Antibody Fv designs against a Strongylidae glycosyltransferase 2-like domain-containing protein

Target, a Strongylidae glycosyltransferase 2-like domain-containing protein: MNTSPFILKIYLQSKETSDFPLVAVSIFIAKPIPFVEEMLEAFAKLDYPKKKIVLYIFNSQPFVMNFLSKHGDEYYSKKIVNGVTEIGDREARQEALTFASRFDTDFLFMLDGDVMFTNEKTIQILIEASVNYEL

Starting Fv, numbered sequentially along each chain: VH: QVQLKESGPGLVAPSQSLSITCTVSGFSLTRRYVHWVRQPPGKGLEWLGIIRIDGSQSYDSALMSRLSISKDNSKSQVFLKMNSLQSTDTAMYYCASVTYRPGRVSSYWGQGTLVTVSA VL: DVLMTQTPLSLPVSLGDQASISCRSSQIDPYYINPDSLEWYLQKPGQSPKLLIYKVSDRFSGVPDRFSGSGSGTDFTLKISGVEAEDLGVYYCFQELGGTYTFGGGTQLEIK

This is the structural model for those sequences.
């Protein structure tokens, strides 16, 4: 069972005619959990333009750097915060919001490292859900 | 059109407090953050601090004990306060906002307001 | 605190020369890795700073192709191929380090 992504509507004002809104995706890998590598590879295969994704990773694991070396430059921008001793979970989520605001993103999605992507259209589905409900 | 404009006291005595207002038009402070930057005459740019969309702030570590940044979203104003002024606080003070979107990067700076600290 | 060291402080050139300006941080922040935060500004006398380069290497709108930014980690470079008179002024790098921001000390680009 995955946990549903935490959807935080920050920038739901765009009447953009672009096919793809600019989205911030924040991934929180605060402790060792199984299947994080599979999750990251599935994330990289999502059918959304990577140049429309601003990526934030709160990271406690070295294998995230392998993902970033393969895929990091494909995204519009990226930031990694190593959270081993530096900041707690609440501070990490506030920092992700702050980073997203630098880009005036249309949506911000906060994901824990224990989710799994089973649908290549996950980002589109999350956007549609956000538009259909006032936040 | 976007505009940032600083308004300050001009001349201030040492040991007093400085208050500068940055008035913003053309964007919402609920969507964009604002930097404060100063430049002493003939010297380089110095970052002072930032106020973010959620109201959180960060400051230059050397100045943080004397600085306070706040804002009023409904008035589109950002406020800089600096206590215990010294002559070395004489500078041009700027507010600025920079955001990055694919295909539309914005970089806006005020024209600056000169503050002179003189006995 | 992490320092941004910018070299040279003064860079005399002839028009048409290549110019190179270096910006280095005193240490990498092991906890805040924001490789895309580096910006370059040009300030001409009596003016506010103008953004030239953002995200290390991307040119701001209207900035000529002769400007290029590069670098990673602690070391960043701005190059100007074929300096023109309008390029003269003071250049600053600017970066987020450890949750705060820092300007380099500036490089004055001037005619020999």

All structures and binding outcomes here are computed predictions, and none has been measured.

The first design combines heavy p.Arg31Leu and light p.Glu96Val. In the starting Fv, our reference, heavy Arg31 rests against target Gln13 and light Glu96 pairs with target Lys79. With both edits included, the binder is predicted to fall far below the reference. No reliable pose emerges, perhaps because hydrophobic side chains replace charges facing a polar surface.

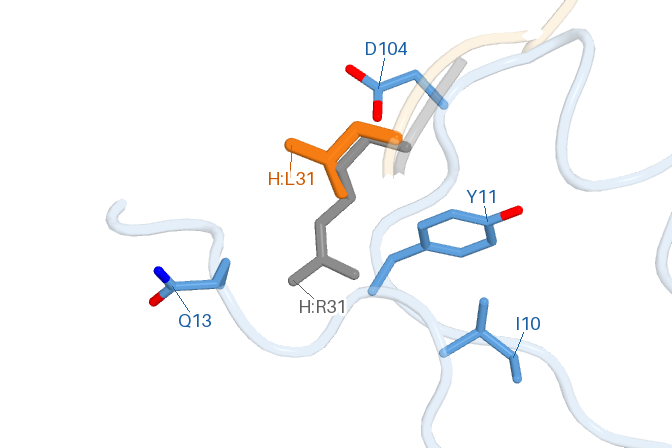
Heavy p.Arg31Leu laid onto the reference pose near target Tyr11, Gln13 and Asp104, with the old side chain gray, the new orange and the target blue. Only one of the repeated predictions is pictured each time, with dashes for its possible hydrogen bonds; a bond that most other predictions lack is treated as absent in the text.

Heavy p.Ile53Arg replaces a side chain lying against target Tyr11 and Ser101, while light p.Asn34Asp changes one against target Lys79. This variant is predicted to bind more tightly, and it becomes the reference. Heavy Arg53 hydrogen-bonds to target Thr105 and the Phe103 backbone, and heavy Arg31 now pairs with target Asp106. Light Asp34 only grazes target Lys78, so the arginine's polar reach is the likelier explanation, though neither edit is isolated.

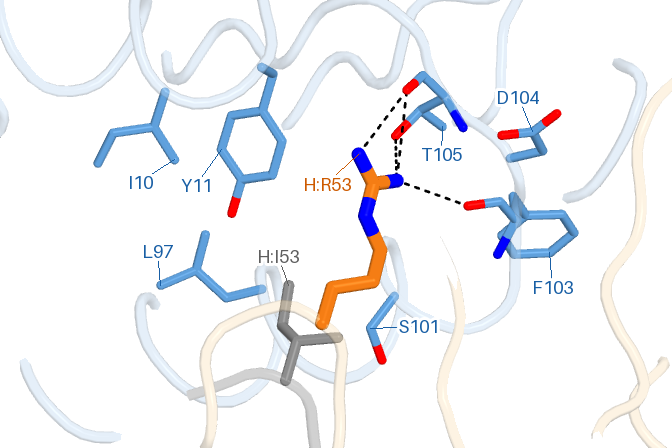
Heavy p.Ile53Arg with target Tyr11, Ser101, Phe103 and Thr105.

Next come heavy p.Arg52Lys, at a contact with target Thr98 and Ser101, and light p.Ile33Trp, at one with target Met65, Ile80 and Asn82. Basically, predicted binding goes nowhere, and the reference stays. The lysine still reaches Thr98 and the tryptophan keeps the backbone hydrogen bond to Ile80, which probably preserves what matters.

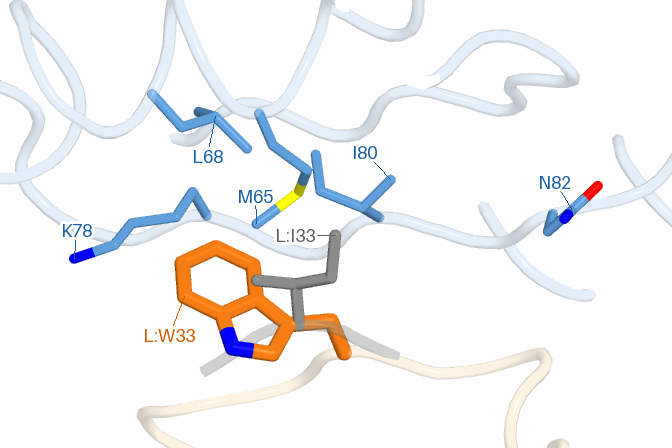
Light p.Ile33Trp with target Met65, Ile80 and Asn82.

Heavy p.Tyr100Arg comes with light p.Asp36Tyr. Heavy Tyr100 lies against target Tyr76 and Phe103, bonding backbone to backbone with Arg102 and Asp104; light Asp36 skims target Arg102. Carrying both, the binder is expected to underperform the reference. The arginine keeps the Arg102 backbone bond but not the Asp104 one, and the new tyrosine bonds to target Asp73 and Lys78. Removing an acid near basic target residues may contribute.

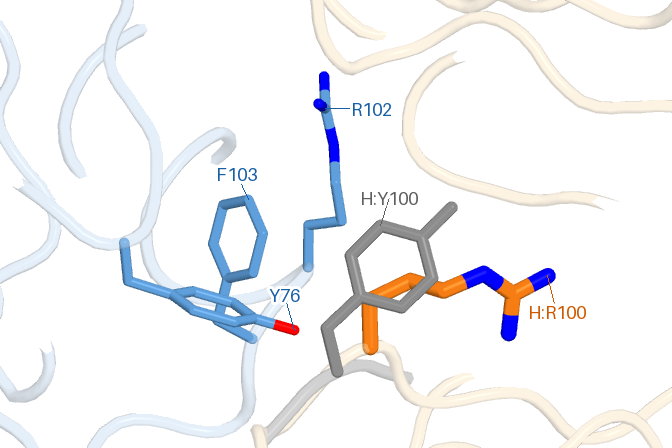
Heavy p.Tyr100Arg with target Tyr76, Arg102 and Phe103.

Light p.Pro30Val and p.Asp36His alter residues that just brush target Asn82 and Arg102, respectively. The variant is predicted to bind less tightly than the reference. Neither replacement holds a steady contact, and such marginal changes hardly explain the drop.

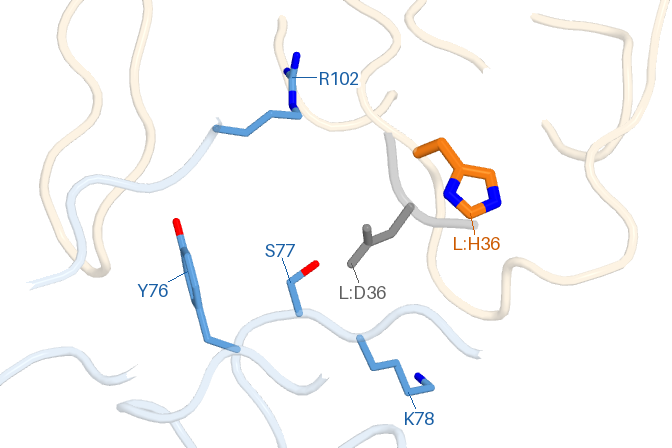
Light p.Asp36His with target Ser77, Lys78 and Arg102.

Heavy p.Tyr33Leu, heavy p.Tyr100Asp and light p.Glu96Gln arrive together. Heavy Tyr33 sits against target Ser101 and Arg102, heavy Tyr100 against Tyr76 and Phe103, and light Glu96 faintly touches Lys79. The combination pushes predicted binding sharply downward, leaving no trustworthy pose. A short, charged aspartate is plausibly a poor partner for those aromatic rings.

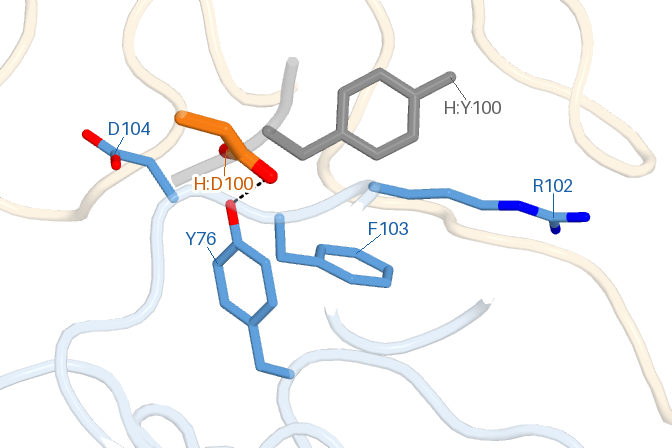
Heavy p.Tyr100Asp with target Tyr76, Arg102, Phe103 and Asp104.

Another design joins heavy p.Arg53Glu with light p.Asp34Phe and p.Tyr54Arg. Heavy Arg53 bonds to target Phe103 and Thr105, while the light residues graze target Lys78 and Tyr76. With these included, the binder is predicted to trail the reference badly. Its pose is uncertain, but glutamate cannot donate the arginine's side-chain hydrogen bonds and may be repelled by target Asp104.

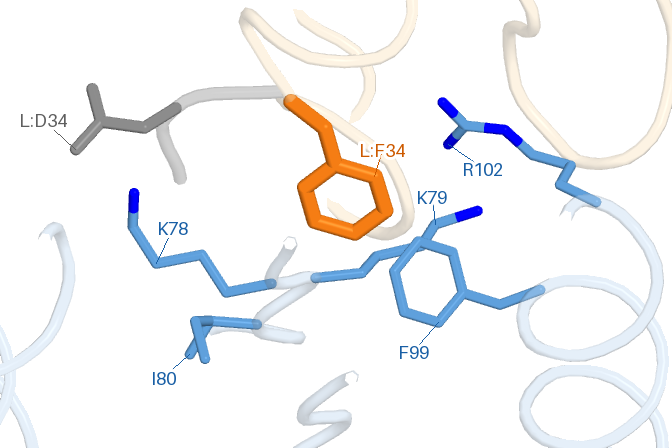
Light p.Asp34Phe laid onto the reference pose near target Lys78, Lys79 and Arg102.

Heavy p.Arg31Lys, heavy p.Pro102Leu and light p.Asp36Glu follow. Heavy Arg31 pairs with target Asp104 and Asp106, heavy Pro102 nestles against Leu22, Lys52 and Tyr76, and light Asp36 skims Arg102. This variant is expected to bind far less tightly, and it finds no convincing pose. The charges are conserved, so side-chain geometry or the proline's rigidity may matter.

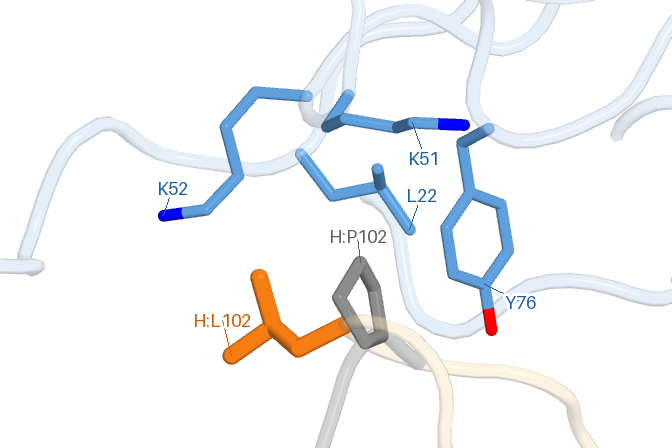
Heavy p.Pro102Leu with target Leu22, Lys52 and Tyr76.

Heavy p.Tyr33Gly and p.Tyr100Ala remove the rings lying against target Ser101 and Arg102, and against Tyr76 and Phe103. Basically, predicted binding plunges. The glycine makes no lasting contact, while the alanine keeps the tyrosine's partners and backbone bonds. Too little side-chain surface probably remains.

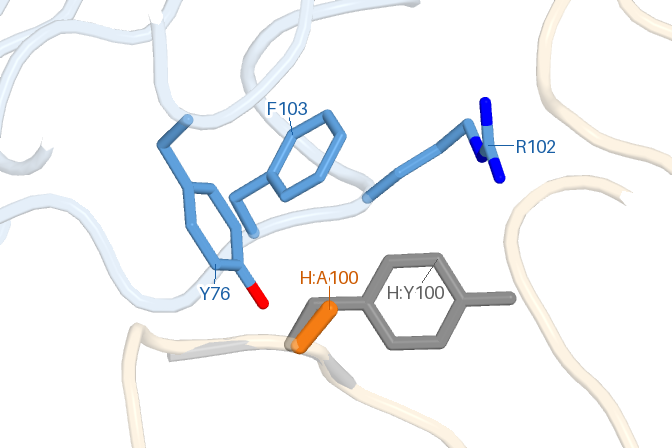
Heavy p.Tyr100Ala with target Tyr76, Arg102 and Phe103.

Heavy p.Tyr33Glu changes that same contact with target Ser101 and Arg102, alongside heavy p.Val105Trp, where valine just reaches target Tyr76. With this pair, the binder is expected to underperform the reference. The glutamate bonds to Ser101 and the tryptophan to Tyr76, so the contacts offer no clear reason; burying a charge may be costly.

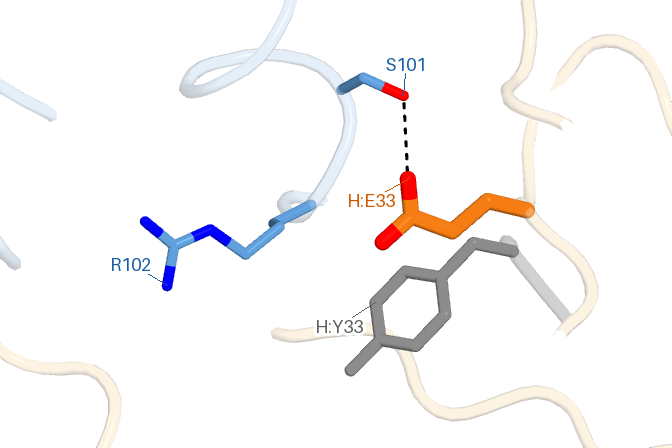
Heavy p.Tyr33Glu with target Ser101 and Arg102.

Next are heavy p.Arg52Gly, heavy p.Arg101Trp and light p.Ile33Val. Heavy Arg52 covers target Thr98 and Ser101, heavy Arg101 forms salt bridges with Asp104 and Asp106, and light Ile33 touches Met65, Ile80 and Asn82. The variant is predicted to bind more weakly than the reference. Tryptophan still meets target Leu22 but forfeits the salt bridges, and both smaller residues lose most of their contact. Any of these losses could contribute.

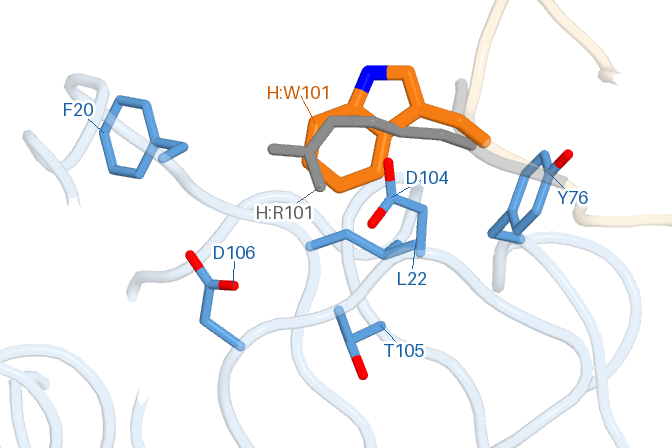
Heavy p.Arg101Trp with target Leu22, Tyr76, Asp104 and Asp106.

Heavy p.Asp54Ser and p.Arg104Pro change a residue grazing target Gln94 and one with no stable contact. Together they push predicted binding steeply downward. Neither replacement engages the target, so the effect may be indirect, perhaps proline distorting the third heavy loop.

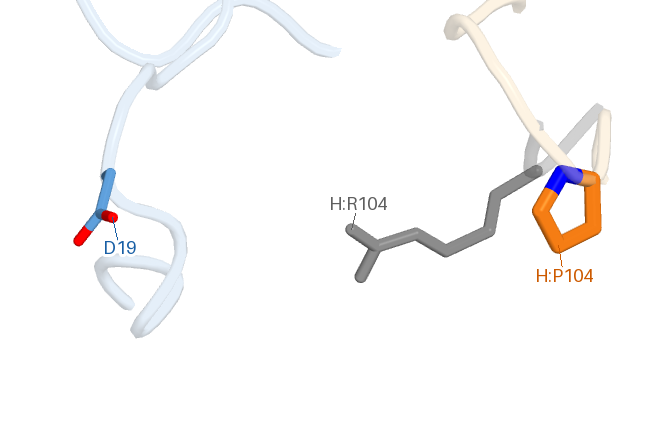
Heavy p.Arg104Pro with target Asp19.

Heavy p.Arg52Thr, p.Arg101Tyr and p.Pro102Ile revisit the contacts with the target's Thr98 helix, its Asp104 and Asp106 pair, and its Leu22 and Tyr76 patch. With them included, the binder is predicted to fall below the reference. Threonine and isoleucine keep their predecessors' partners, but tyrosine loses the salt bridges, again suggesting that heavy position 101 needs its charge.

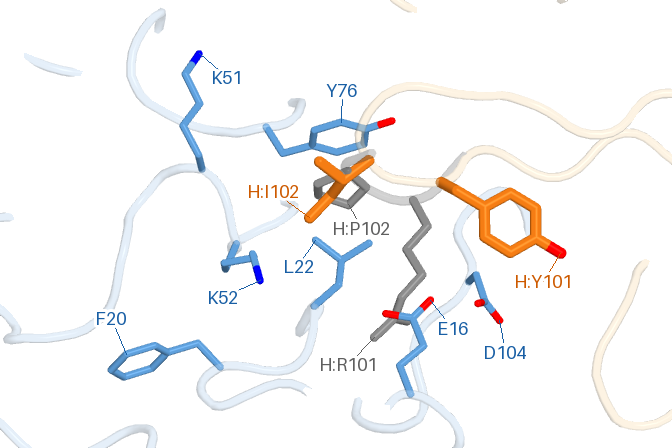
Heavy p.Arg101Tyr and p.Pro102Ile with target Leu22, Lys52, Tyr76 and Asp104.

Heavy p.Tyr33Leu and p.Tyr100Arg now appear together, replacing the rings against target Ser101 and Arg102, and against Tyr76 and Phe103. This variant is expected to bind more tightly, and it becomes the reference. The leucine rests on Ser101, while the arginine lies along Arg102 and Phe103 and makes a backbone hydrogen bond with Tyr76. Light Asp34 also pairs with target Arg102. Each edit appeared earlier in a losing design, so either they complement one another or their earlier companions were responsible.

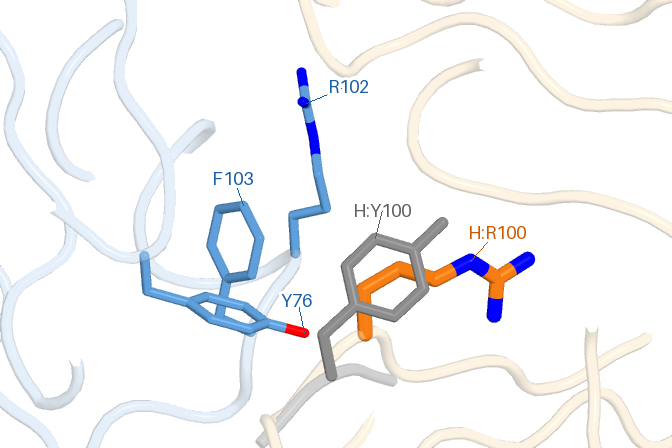
Heavy p.Tyr100Arg with target Tyr76, Arg102 and Phe103.

Heavy p.Arg32Tyr, p.Arg52Tyr and p.Ser56Leu replace, in order, a salt bridge to target Asp104, a contact with Thr98 and Ser101, and a serine with no steady partner. Basically, predicted binding moves upward, and this becomes the reference. Heavy Tyr32 hardly reaches Asp104, but heavy Tyr52 keeps its predecessor's partners and heavy Leu56 settles against target Gln94, Leu97 and Thr98. Added hydrophobic coverage of this helix plausibly outweighs the lost salt bridge.

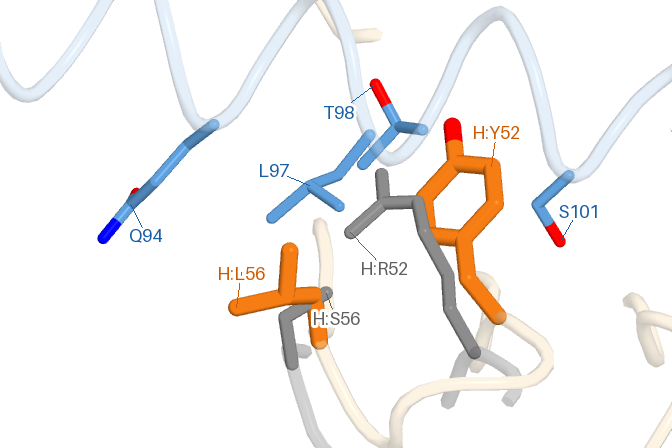
Heavy p.Arg52Tyr and p.Ser56Leu with target Gln94, Leu97, Thr98 and Ser101.

Heavy p.Val98Pro and p.Arg100Phe change a valine without steady contact and the arginine engaging target Tyr76, Arg102 and Phe103. With both included, the binder is expected to underperform the reference. Phenylalanine keeps Phe103 and gains a backbone bond to target Asp104, but loses Tyr76 and Arg102, while heavy Arg53 loses its Asp104 salt bridge. Those losses, or proline reshaping the loop, may explain it.

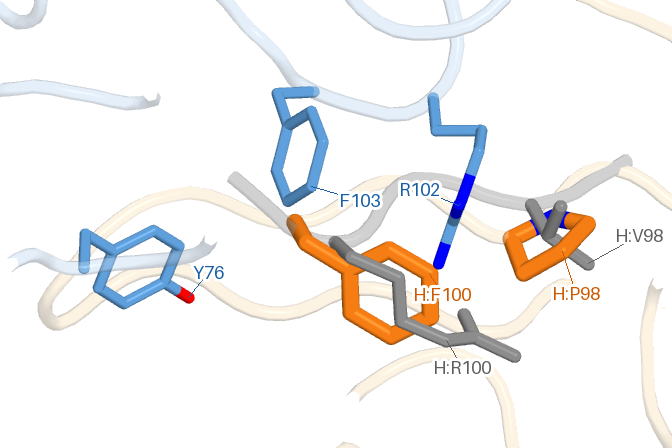
Heavy p.Arg100Phe and p.Val98Pro with target Tyr76, Arg102 and Phe103.

The best design overall carries heavy p.Arg32Tyr, p.Tyr33Leu, p.Arg52Tyr, p.Ile53Arg, p.Ser56Leu and p.Tyr100Arg, plus light p.Asn34Asp. It is predicted to bind far better than the starting Fv, with a confidently modelled interface.

Its sequence: VH: QVQLKESGPGLVAPSQSLSITCTVSGFSLTRYLVHWVRQPPGKGLEWLGIIYRDGLQSYDSALMSRLSISKDNSKSQVFLKMNSLQSTDTAMYYCASVTRRPGRVSSYWGQGTLVTVSA VL: DVLMTQTPLSLPVSLGDQASISCRSSQIDPYYIDPDSLEWYLQKPGQSPKLLIYKVSDRFSGVPDRFSGSGSGTDFTLKISGVEAEDLGVYYCFQELGGTYTFGGGTQLEIK

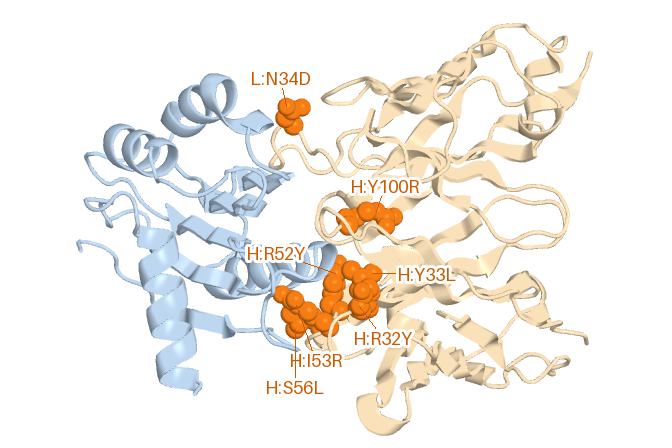
The whole final complex, target pale blue and binder pale orange, with side chains that differ from the start as orange spheres.

The predictions favor arginines at heavy 31, 53 and 101, surrounding the target's acidic loop from Asp104 to Asp106. Along the target helix from Gln94 to Arg102, they favor substantial uncharged side chains: heavy Leu33, Tyr52 and Leu56. Heavy 100 appears to need a long side chain against target Phe103, with arginine working alongside heavy Leu33, and heavy Pro102 fits against target Leu22 and Tyr76.

On the light chain, the favored design pairs the backbones of Tyr31 and Ile33 with target Asn82 and Ile80, and keeps Asp36 and Glu96 beside the target's basic Lys78, Lys79 and Arg102. The predictions argue against replacing those acids or the three arginines at the acidic loop, stripping heavy 33 and 100 down to tiny residues, or adding prolines to the third heavy loop. Since every design changes several residues, these preferences remain inferences from combinations.